# An antibody Fv against an Enterococcus DUF4352 domain-containing protein

Target sequence: MNQDNSKYKINEVGAEPGQVITIGPFELILEEIKTSYDAYDEEFSINKLYTPIVFSVKNISDETIDLSKDQTFAFYEEVKDFNNLVLSQIEGILKPGESIRLQVTADIVSDDSDPYYPSYQLGDSFSLFLSPIFSVQGGDPIEGYSVYRYNIKNDSPM

Starting Fv: VH: QVQLVQSGAEVKKPGASVKVSCKASGYIFTRDFMHWVRQAPGQGLEWMGWIRPYSGKTNYAQKFQGRVTMTRDTSISTAYMELSRLRSDDTAVYYCARVSPYLNIFNPESFGYWGQGTLVTVSS VL: DIQMTQSPSSLSASVGDRVTITCRASQSIDFKLNWYQQKPGKAPKLLIYAALILLSGVPSRFSGSGSGTDFTLTISSLQPEDFATYYCQQRIKPPLTFGQGTKVEIK

This is the structural model for those sequences.
Amino acid sequence: MNQDNSKYKINEVGAEPGQVITIGPFELILEEIKTSYDAYDEEFSINKLYTPIVFSVKNISDETIDLSKDQTFAFYEEVKDFNNLVLSQIEGILKPGESIRLQVTADIVSDDSDPYYPSYQLGDSFSLFLSPIFSVQGGDPIEGYSVYRYNIKNDSPM
Amino acid sequence: QVQLVQSGAEVKKPGASVKVSCKASGYIFTRDFMHWVRQAPGQGLEWMGWIRPYSGKTNYAQKFQGRVTMTRDTSISTAYMELSRLRSDDTAVYYCARVSPYLNIFNPESFGYWGQGTLVTVSS
Amino acid sequence: DIQMTQSPSSLSASVGDRVTITCRASQSIDFKLNWYQQKPGKAPKLLIYAALILLSGVPSRFSGSGSGTDFTLTISSLQPEDFATYYCQQRIKPPLTFGQGTKVEIK
């Protein structure tokens, strides 16, 4: 669902695998796009196509960060006019200067039992957005914040 | 803007049925799920089930299976929850809530939006 | 069914205090936990989605943390309008159970 949300001004910046993206105390690099797979979402009783995407996340601050409590970035996806929140379970203690591999799994509705939901298949493309969480907290976006857009093809034969 | 407007309060006797309506506007009714949640006086929230308005497919909490029926009329963007064989412990405020399987962080109503609630009182 | 246990059941605090409410799931729910605020006579209002995402229009003094089974809602500096009951809800699979609630009272 593409919407011009007049309440928010978003600077959309194209991003590529291997590019260093800095968000707060973190440097993030998209390292790998894994092969997609199908699974059933029990909450909605629908099939989804899952695409695991691996980032490296480096703590560039002087403080130890617990990712389960102190994550300040989020991932979102856009498929055929739909935006979807993408979160992975994030665990880990990240000491100053330390990096970890973070898997984020995009989950796109692939169930076409309701023709209103888009059918999504291997070989299709979607957008993955990396965003600072704080830019949407507190009701008003921070002027000039950037959302980094990756174009993902879920069969990655390249 | 999203609105979910529920039908008015009802007083019922034990053994009767109640049907609560929830009229939606400000979004595409058939795109999202409608959930029903109730709250007895002084108590917490209790999930009852959901309906997919496009297909009419439902998922009920087992506690209500056999007594609850969730339906919709897509021509008037309205969801319904009917609870039969009412008991005094069914006295509660009944809420409808919109929930999308797709979320838009730039439209907070896509994360969930609740109707105003409908008080159903079951007394002899 | 997945049990959601909130702690404490109630608390009293002064304006300006840091308030912490916890929610524990009986099994892993990843990040699929919502936090709601409910004021007397009103429908619940979603504050935090997926454990971490603070909704637009919600004051920045609210924050969520945690994943798996242990989750926390924090109010960094309690305000008089924060008097309410707070609920967590798991959304990984039906029935989409709520915690029993935490009533926050302002001294």

The site combined target strands, including F82 to L85, with loops carrying E42 to F44, L87 to E91 and D114 to Y117. The heavy chain began against F44, the F82 stretch and the D114 loop, while the light chain reached E42, E43 and L87. Antibody residues are labelled heavy or light and numbered sequentially along each chain; unlabelled residues belong to the target.

Every structure and every verdict on binding here was computed, and none was measured. Each candidate was compared with its parent, the best design up to that point.

## The F82 strand and the acidic loops

The first candidate combined heavy Y102→Q with light L52→V and was predicted to leave binding about the same. The CDR-H3 tyrosine had rested against F82, N83, N84, V109 and Y117 and hydrogen-bonded to the V109 backbone; glutamine kept only N84. Light L52 had merely grazed Q71, and valine made no lasting contact. The contacts do not explain why so much could be lost so cheaply. The parent was retained.

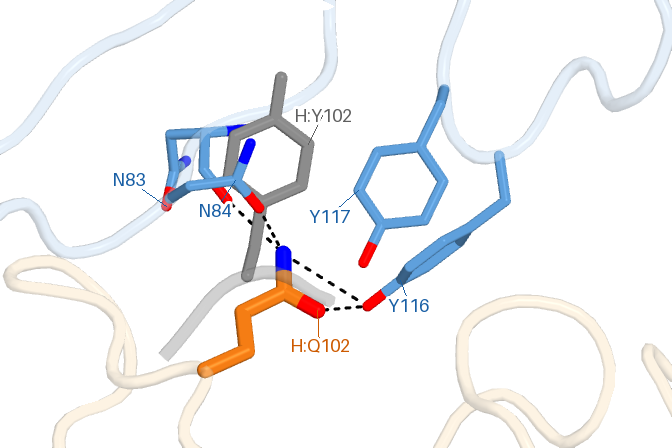
Heavy Y102→Q near target N83, N84, Y116 and Y117, with the old binder overlaid on the new pose, the old side chain gray, the new one orange and target residues blue. These views use one predicted model apiece and draw its polar contacts as dashes; the text goes by what most predictions agree on, which may be fewer bonds.

Heavy R52→I with light K93→Y was expected to reduce affinity sharply, and the model could not place the Fv reliably. The CDR-H2 arginine had formed a salt bridge with D114 and leaned on Y117, while the CDR-L3 lysine lay against E42. Both edits removed a positive charge facing an acidic residue, a plausible cause, though their shares could not be separated.

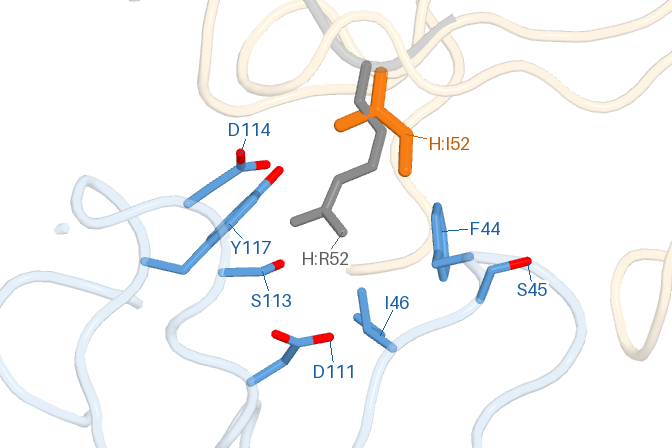
Heavy R52→I, overlaid on the earlier design's pose, near target F44, D114 and Y117.

Light K32→N and light P94→N together made the Fv far less likely to bind, by the model, and left no dependable complex. The CDR-L1 lysine had only brushed D41 and E43, and the CDR-L3 proline E42 and E43. Such faint contacts explain little, but charge can act at a distance, and proline may have held its loop in shape.

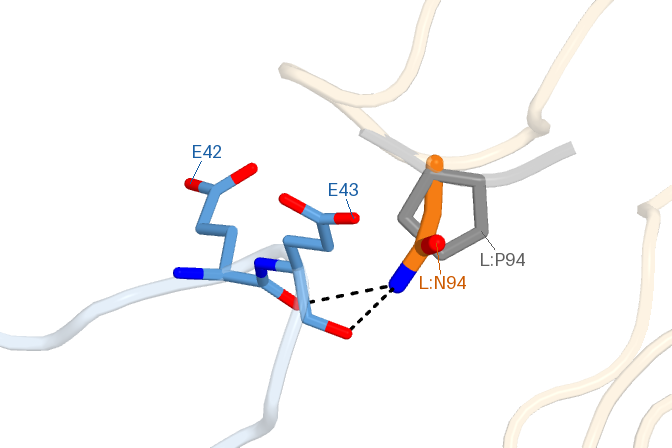
Light P94→N beside target E42 and E43.

## The Y116–Y117 loop and the edges of the site

Pairing heavy D32→F with light L55→S was predicted to impair binding. The CDR-H1 aspartate had skimmed Y117, and the CDR-L2 leucine V136, G138 and G139. Neither replacement held a contact, and heavy R52 lost its packing with Y117, perhaps because the bulky phenylalanine disturbed nearby loops.

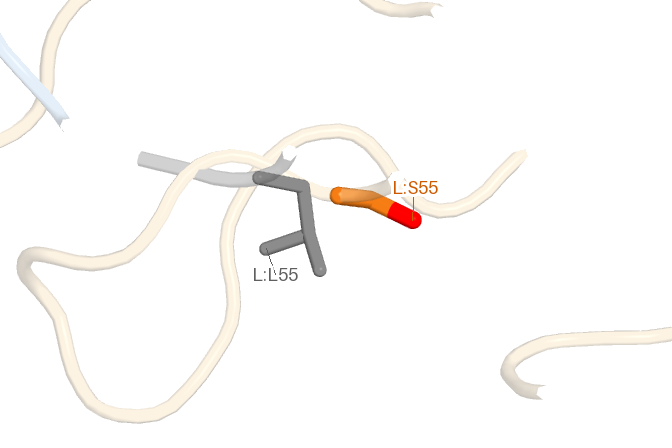
Light L55→S, with no target residue close enough to be drawn.

Expected affinity also fell with heavy I28→V and light L55→Y. Valine still met Y116, but tyrosine found no stable partner. The Fv moved, gaining a hydrogen bond from heavy T30 to Y116 and losing the one between the heavy R31 backbone and Y117. Neither a small nor an aromatic replacement had preserved the faint contacts of light L55.

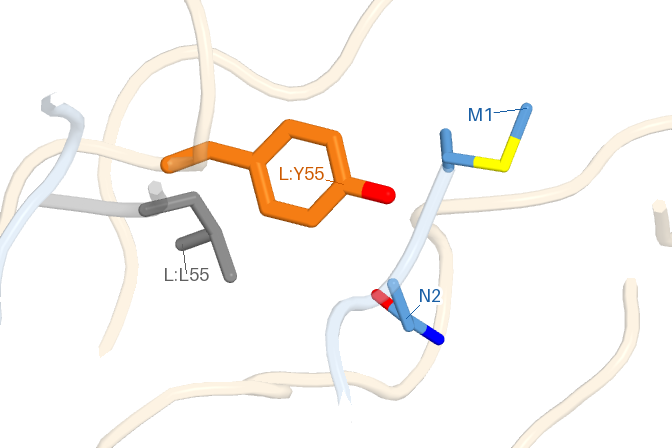
Light L55→Y near target M1 and N2.

Heavy R31→I with heavy W50→N was predicted to impair binding severely, and no trustworthy arrangement emerged. The CDR-H1 arginine had lain against F82, its backbone bonded to Y117. The CDR-H2 tryptophan had covered F44 and S45 while hydrogen-bonding to the E43 backbone, a dual role that asparagine was probably too small to fill.

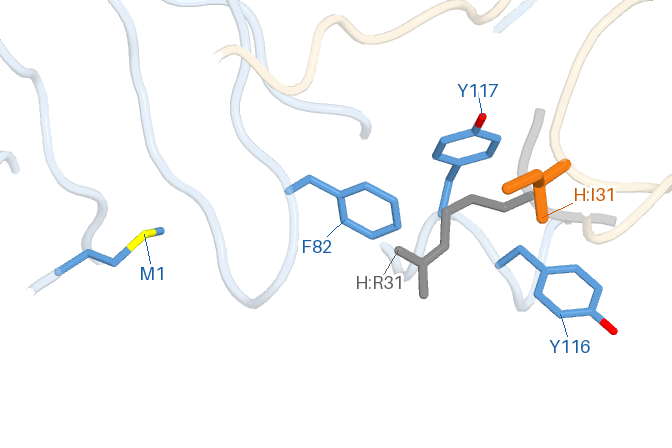
Heavy R31→I near target F82, Y116 and Y117.

## The surface around F44

The candidate carrying heavy W50→L and heavy N107→S was much less likely to bind, by the model, again without a reliable placement. Heavy N107 had made no lasting target contact, so suspicion fell on the tryptophan. Leucine is hydrophobic but offers neither a broad ring nor a hydrogen-bond donor, although a structural role for the asparagine could not be excluded.

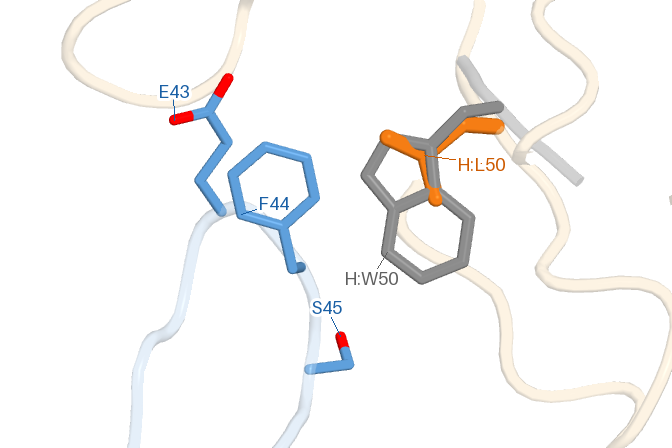
Heavy W50→L beside target E43, F44 and S45.

Heavy S55→T plus heavy N104→S brought no appreciable change in predicted binding. Threonine came just within reach of D114, and serine loosened the asparagine's contact with N83. Heavy R31 let go of F82 and Y117, and heavy Y54 of D114, suggesting that these contacts were dispensable. The starting design remained the parent.

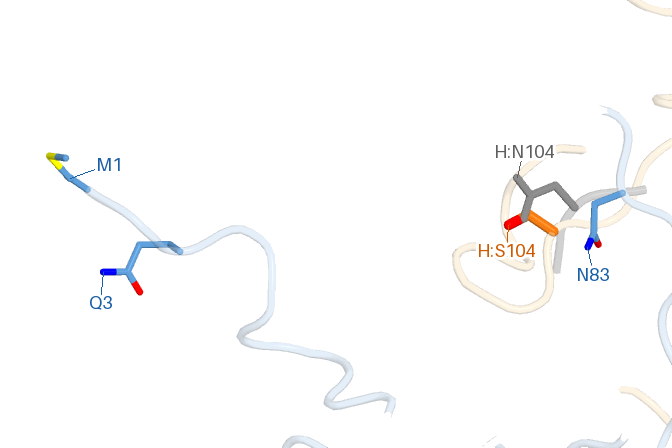
Heavy N104→S near target M1, Q3 and N83.

Heavy T30→E and heavy P101→V were together predicted to improve binding. In CDR-H1, glutamate reached Y116, which the shorter threonine had not steadily touched. In CDR-H3, valine kept proline's contacts with F44 and Y117, offering a nonpolar surface to both rings with a freer backbone. Either could have helped, and both edits entered the new parent.

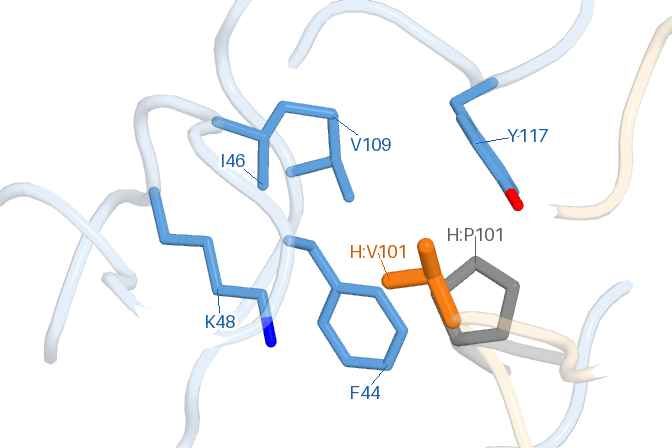
Heavy P101→V among target F44, V109 and Y117.

A steep drop in expected affinity followed heavy F33→L with light P94→Y, and the model settled on no credible complex. The CDR-H1 phenylalanine had pressed against F44, and the proline against E42. Leucine may have been a poor substitute for ring-to-ring packing, or tyrosine may have distorted CDR-L3.

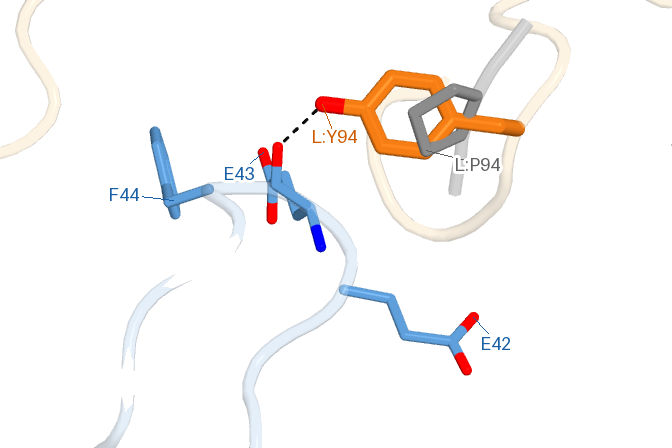
Light P94→Y near target E42, E43 and F44.

Heavy V99→K with light L54→R was expected to enhance affinity. Lysine kept valine's contact with F44, presumably through its hydrocarbon stem, while the CDR-L2 arginine traded a glancing contact with V136 for similar ones with F134 and Q137. The light G66 backbone gained a hydrogen bond to E91, but light R18 approached the like-charged K69, and heavy R31, heavy Y102 and light Y49 each gave up some contact. Added positive charge may have suited this acidic target, although neither new side chain formed a salt bridge. This candidate became the parent.

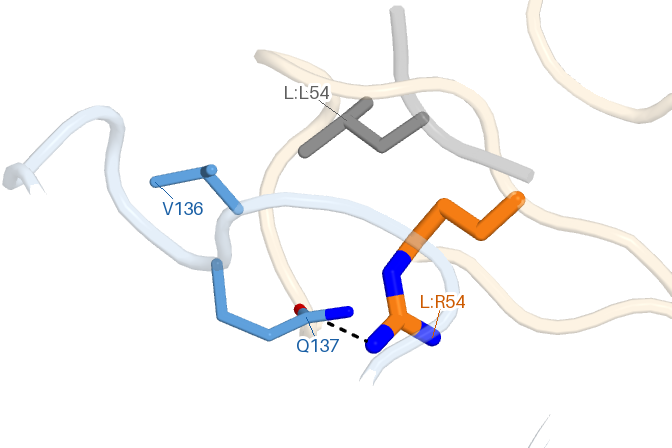
Light L54→R beside target V136 and Q137.

Heavy K57→R and light P94→A were predicted to impair binding greatly. Arginine skimmed Y40 and S45 just as lysine had, but alanine lost proline's contact with E42. The Fv repositioned, and heavy W50 parted from E43 and S45, a loss that new contacts at D81 and D114 apparently did not offset. The mild swap at heavy position 57 made the proline the likelier cause.

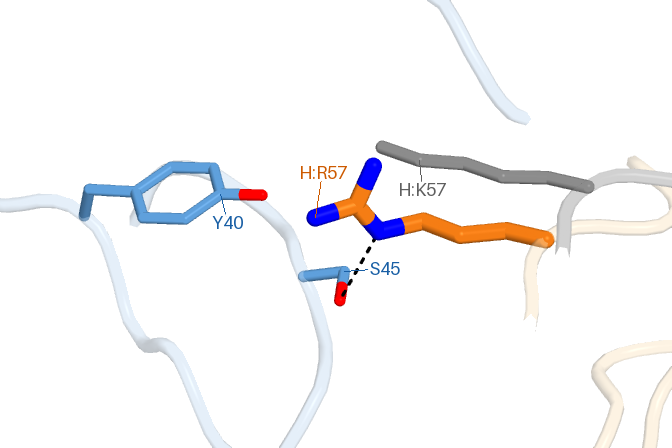
Heavy K57→R near target Y40 and S45.

With heavy F33→G and heavy S100→T, the model rated the Fv far less likely to bind. Glycine gave up the packing against F44, and threonine only brushed F44, where serine had also brushed Y117. The Fv settled differently, losing contacts at L85 and L87 as heavy R52 gained some at S45 and I46. Removing the ring probably left a gap beside F44.

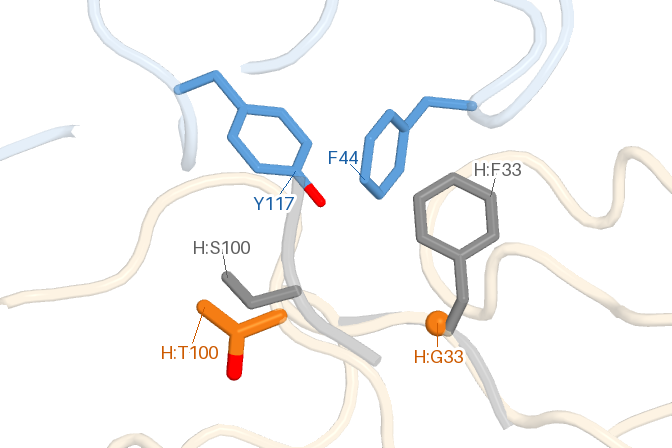
Heavy S100→T and heavy F33→G near target F44 and Y117.

Heavy I28→T with heavy F33→D was expected to reduce affinity drastically. Threonine maintained contact with Y116, but aspartate scarcely reached F44 and Y117, and a carboxylate is a poor partner for ring faces. The binding geometry changed, breaking the hydrogen bonds from heavy W50 to E43 and heavy L103 to N84 while others formed.

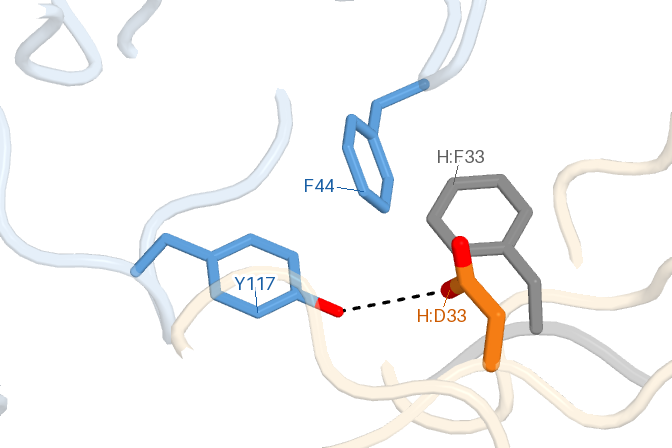
Heavy F33→D near target F44 and Y117.

## The L85–L87 patch

Predicted binding was impaired by heavy R31→G together with heavy L103→F. Glycine regained the backbone bond to Y117 but lost arginine's packing against Y116 and Y117. Phenylalanine still touched L85, yet the leucine's backbone hydrogen bonds with N84 and L85 disappeared, as did the contact of heavy F111 with L85. The larger ring may have pushed CDR-H3 off the strand, despite added light-chain contacts nearby.

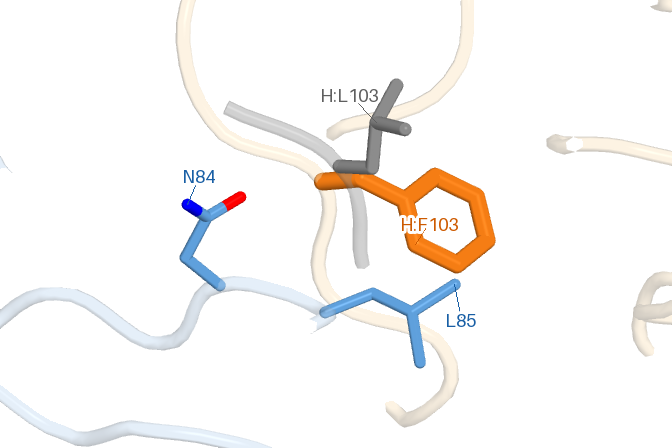
Heavy L103→F beside target N84 and L85.

Heavy S100→H with light I53→F left the Fv much less likely to bind, by the model. Histidine engaged F82 and Y117 more firmly than serine had engaged anything, and phenylalanine exchanged isoleucine's contact with F134 for A74, L85, L87 and V136. However, the Fv was displaced, separating heavy F111 from L85 and light G66 from E91. The extra bulk probably made local contacts at the expense of overall fit.

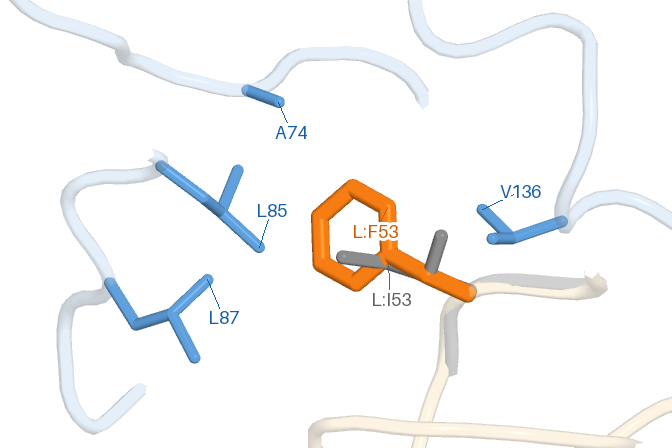
Light I53→F, with the old binder overlaid on the new pose, among target A74, L85, L87 and V136.

## What the target asked of a binder

The best design carried heavy T30→E, heavy V99→K, heavy P101→V and light L54→R. It had a confidently modelled interface and was predicted to bind far better than the start.

Final Fv: VH: QVQLVQSGAEVKKPGASVKVSCKASGYIFERDFMHWVRQAPGQGLEWMGWIRPYSGKTNYAQKFQGRVTMTRDTSISTAYMELSRLRSDDTAVYYCARKSVYLNIFNPESFGYWGQGTLVTVSS VL: DIQMTQSPSSLSASVGDRVTITCRASQSIDFKLNWYQQKPGKAPKLLIYAALIRLSGVPSRFSGSGSGTDFTLTISSLQPEDFATYYCQQRIKPPLTFGQGTKVEIK

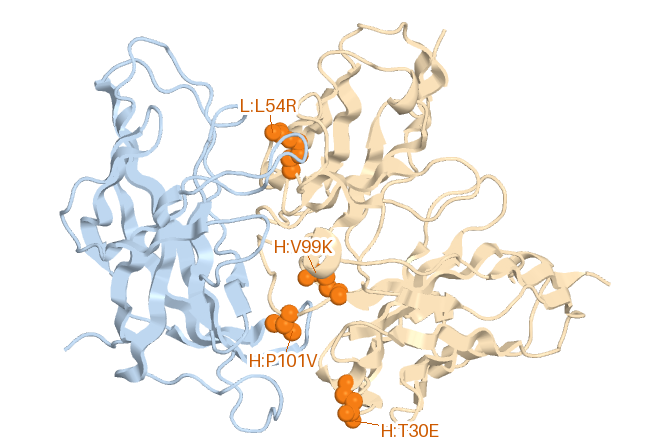
The final complex, with the target pale blue, the binder pale orange and side chains that differ from the start as orange spheres.

Because edits came in pairs, the lessons for single positions remained inferences. The predictions favored aromatic side chains at heavy F33 and heavy W50 against the E43–S45 segment, with heavy K99 and heavy V101 adding nonpolar surface around F44. They favored positive residues facing acidic ones: heavy R52 at D114, light K93 at E42 and, untested but retained, light R91 at E43. Heavy E30 and heavy R31 supplied long side chains against the Y116–Y117 loop, while heavy L103 and light I53 offered modest aliphatic ones at L85 and F134.

The model tolerated changes at heavy positions 55, 102 and 104 and light position 52. It disfavored every candidate that replaced heavy F33, heavy W50, light L55 or light P94, removed positive charge near the acidic loops, or enlarged heavy S100, heavy L103 or light I53. Extra contacts alone did not signal better predicted binding, particularly when they came with a displaced Fv.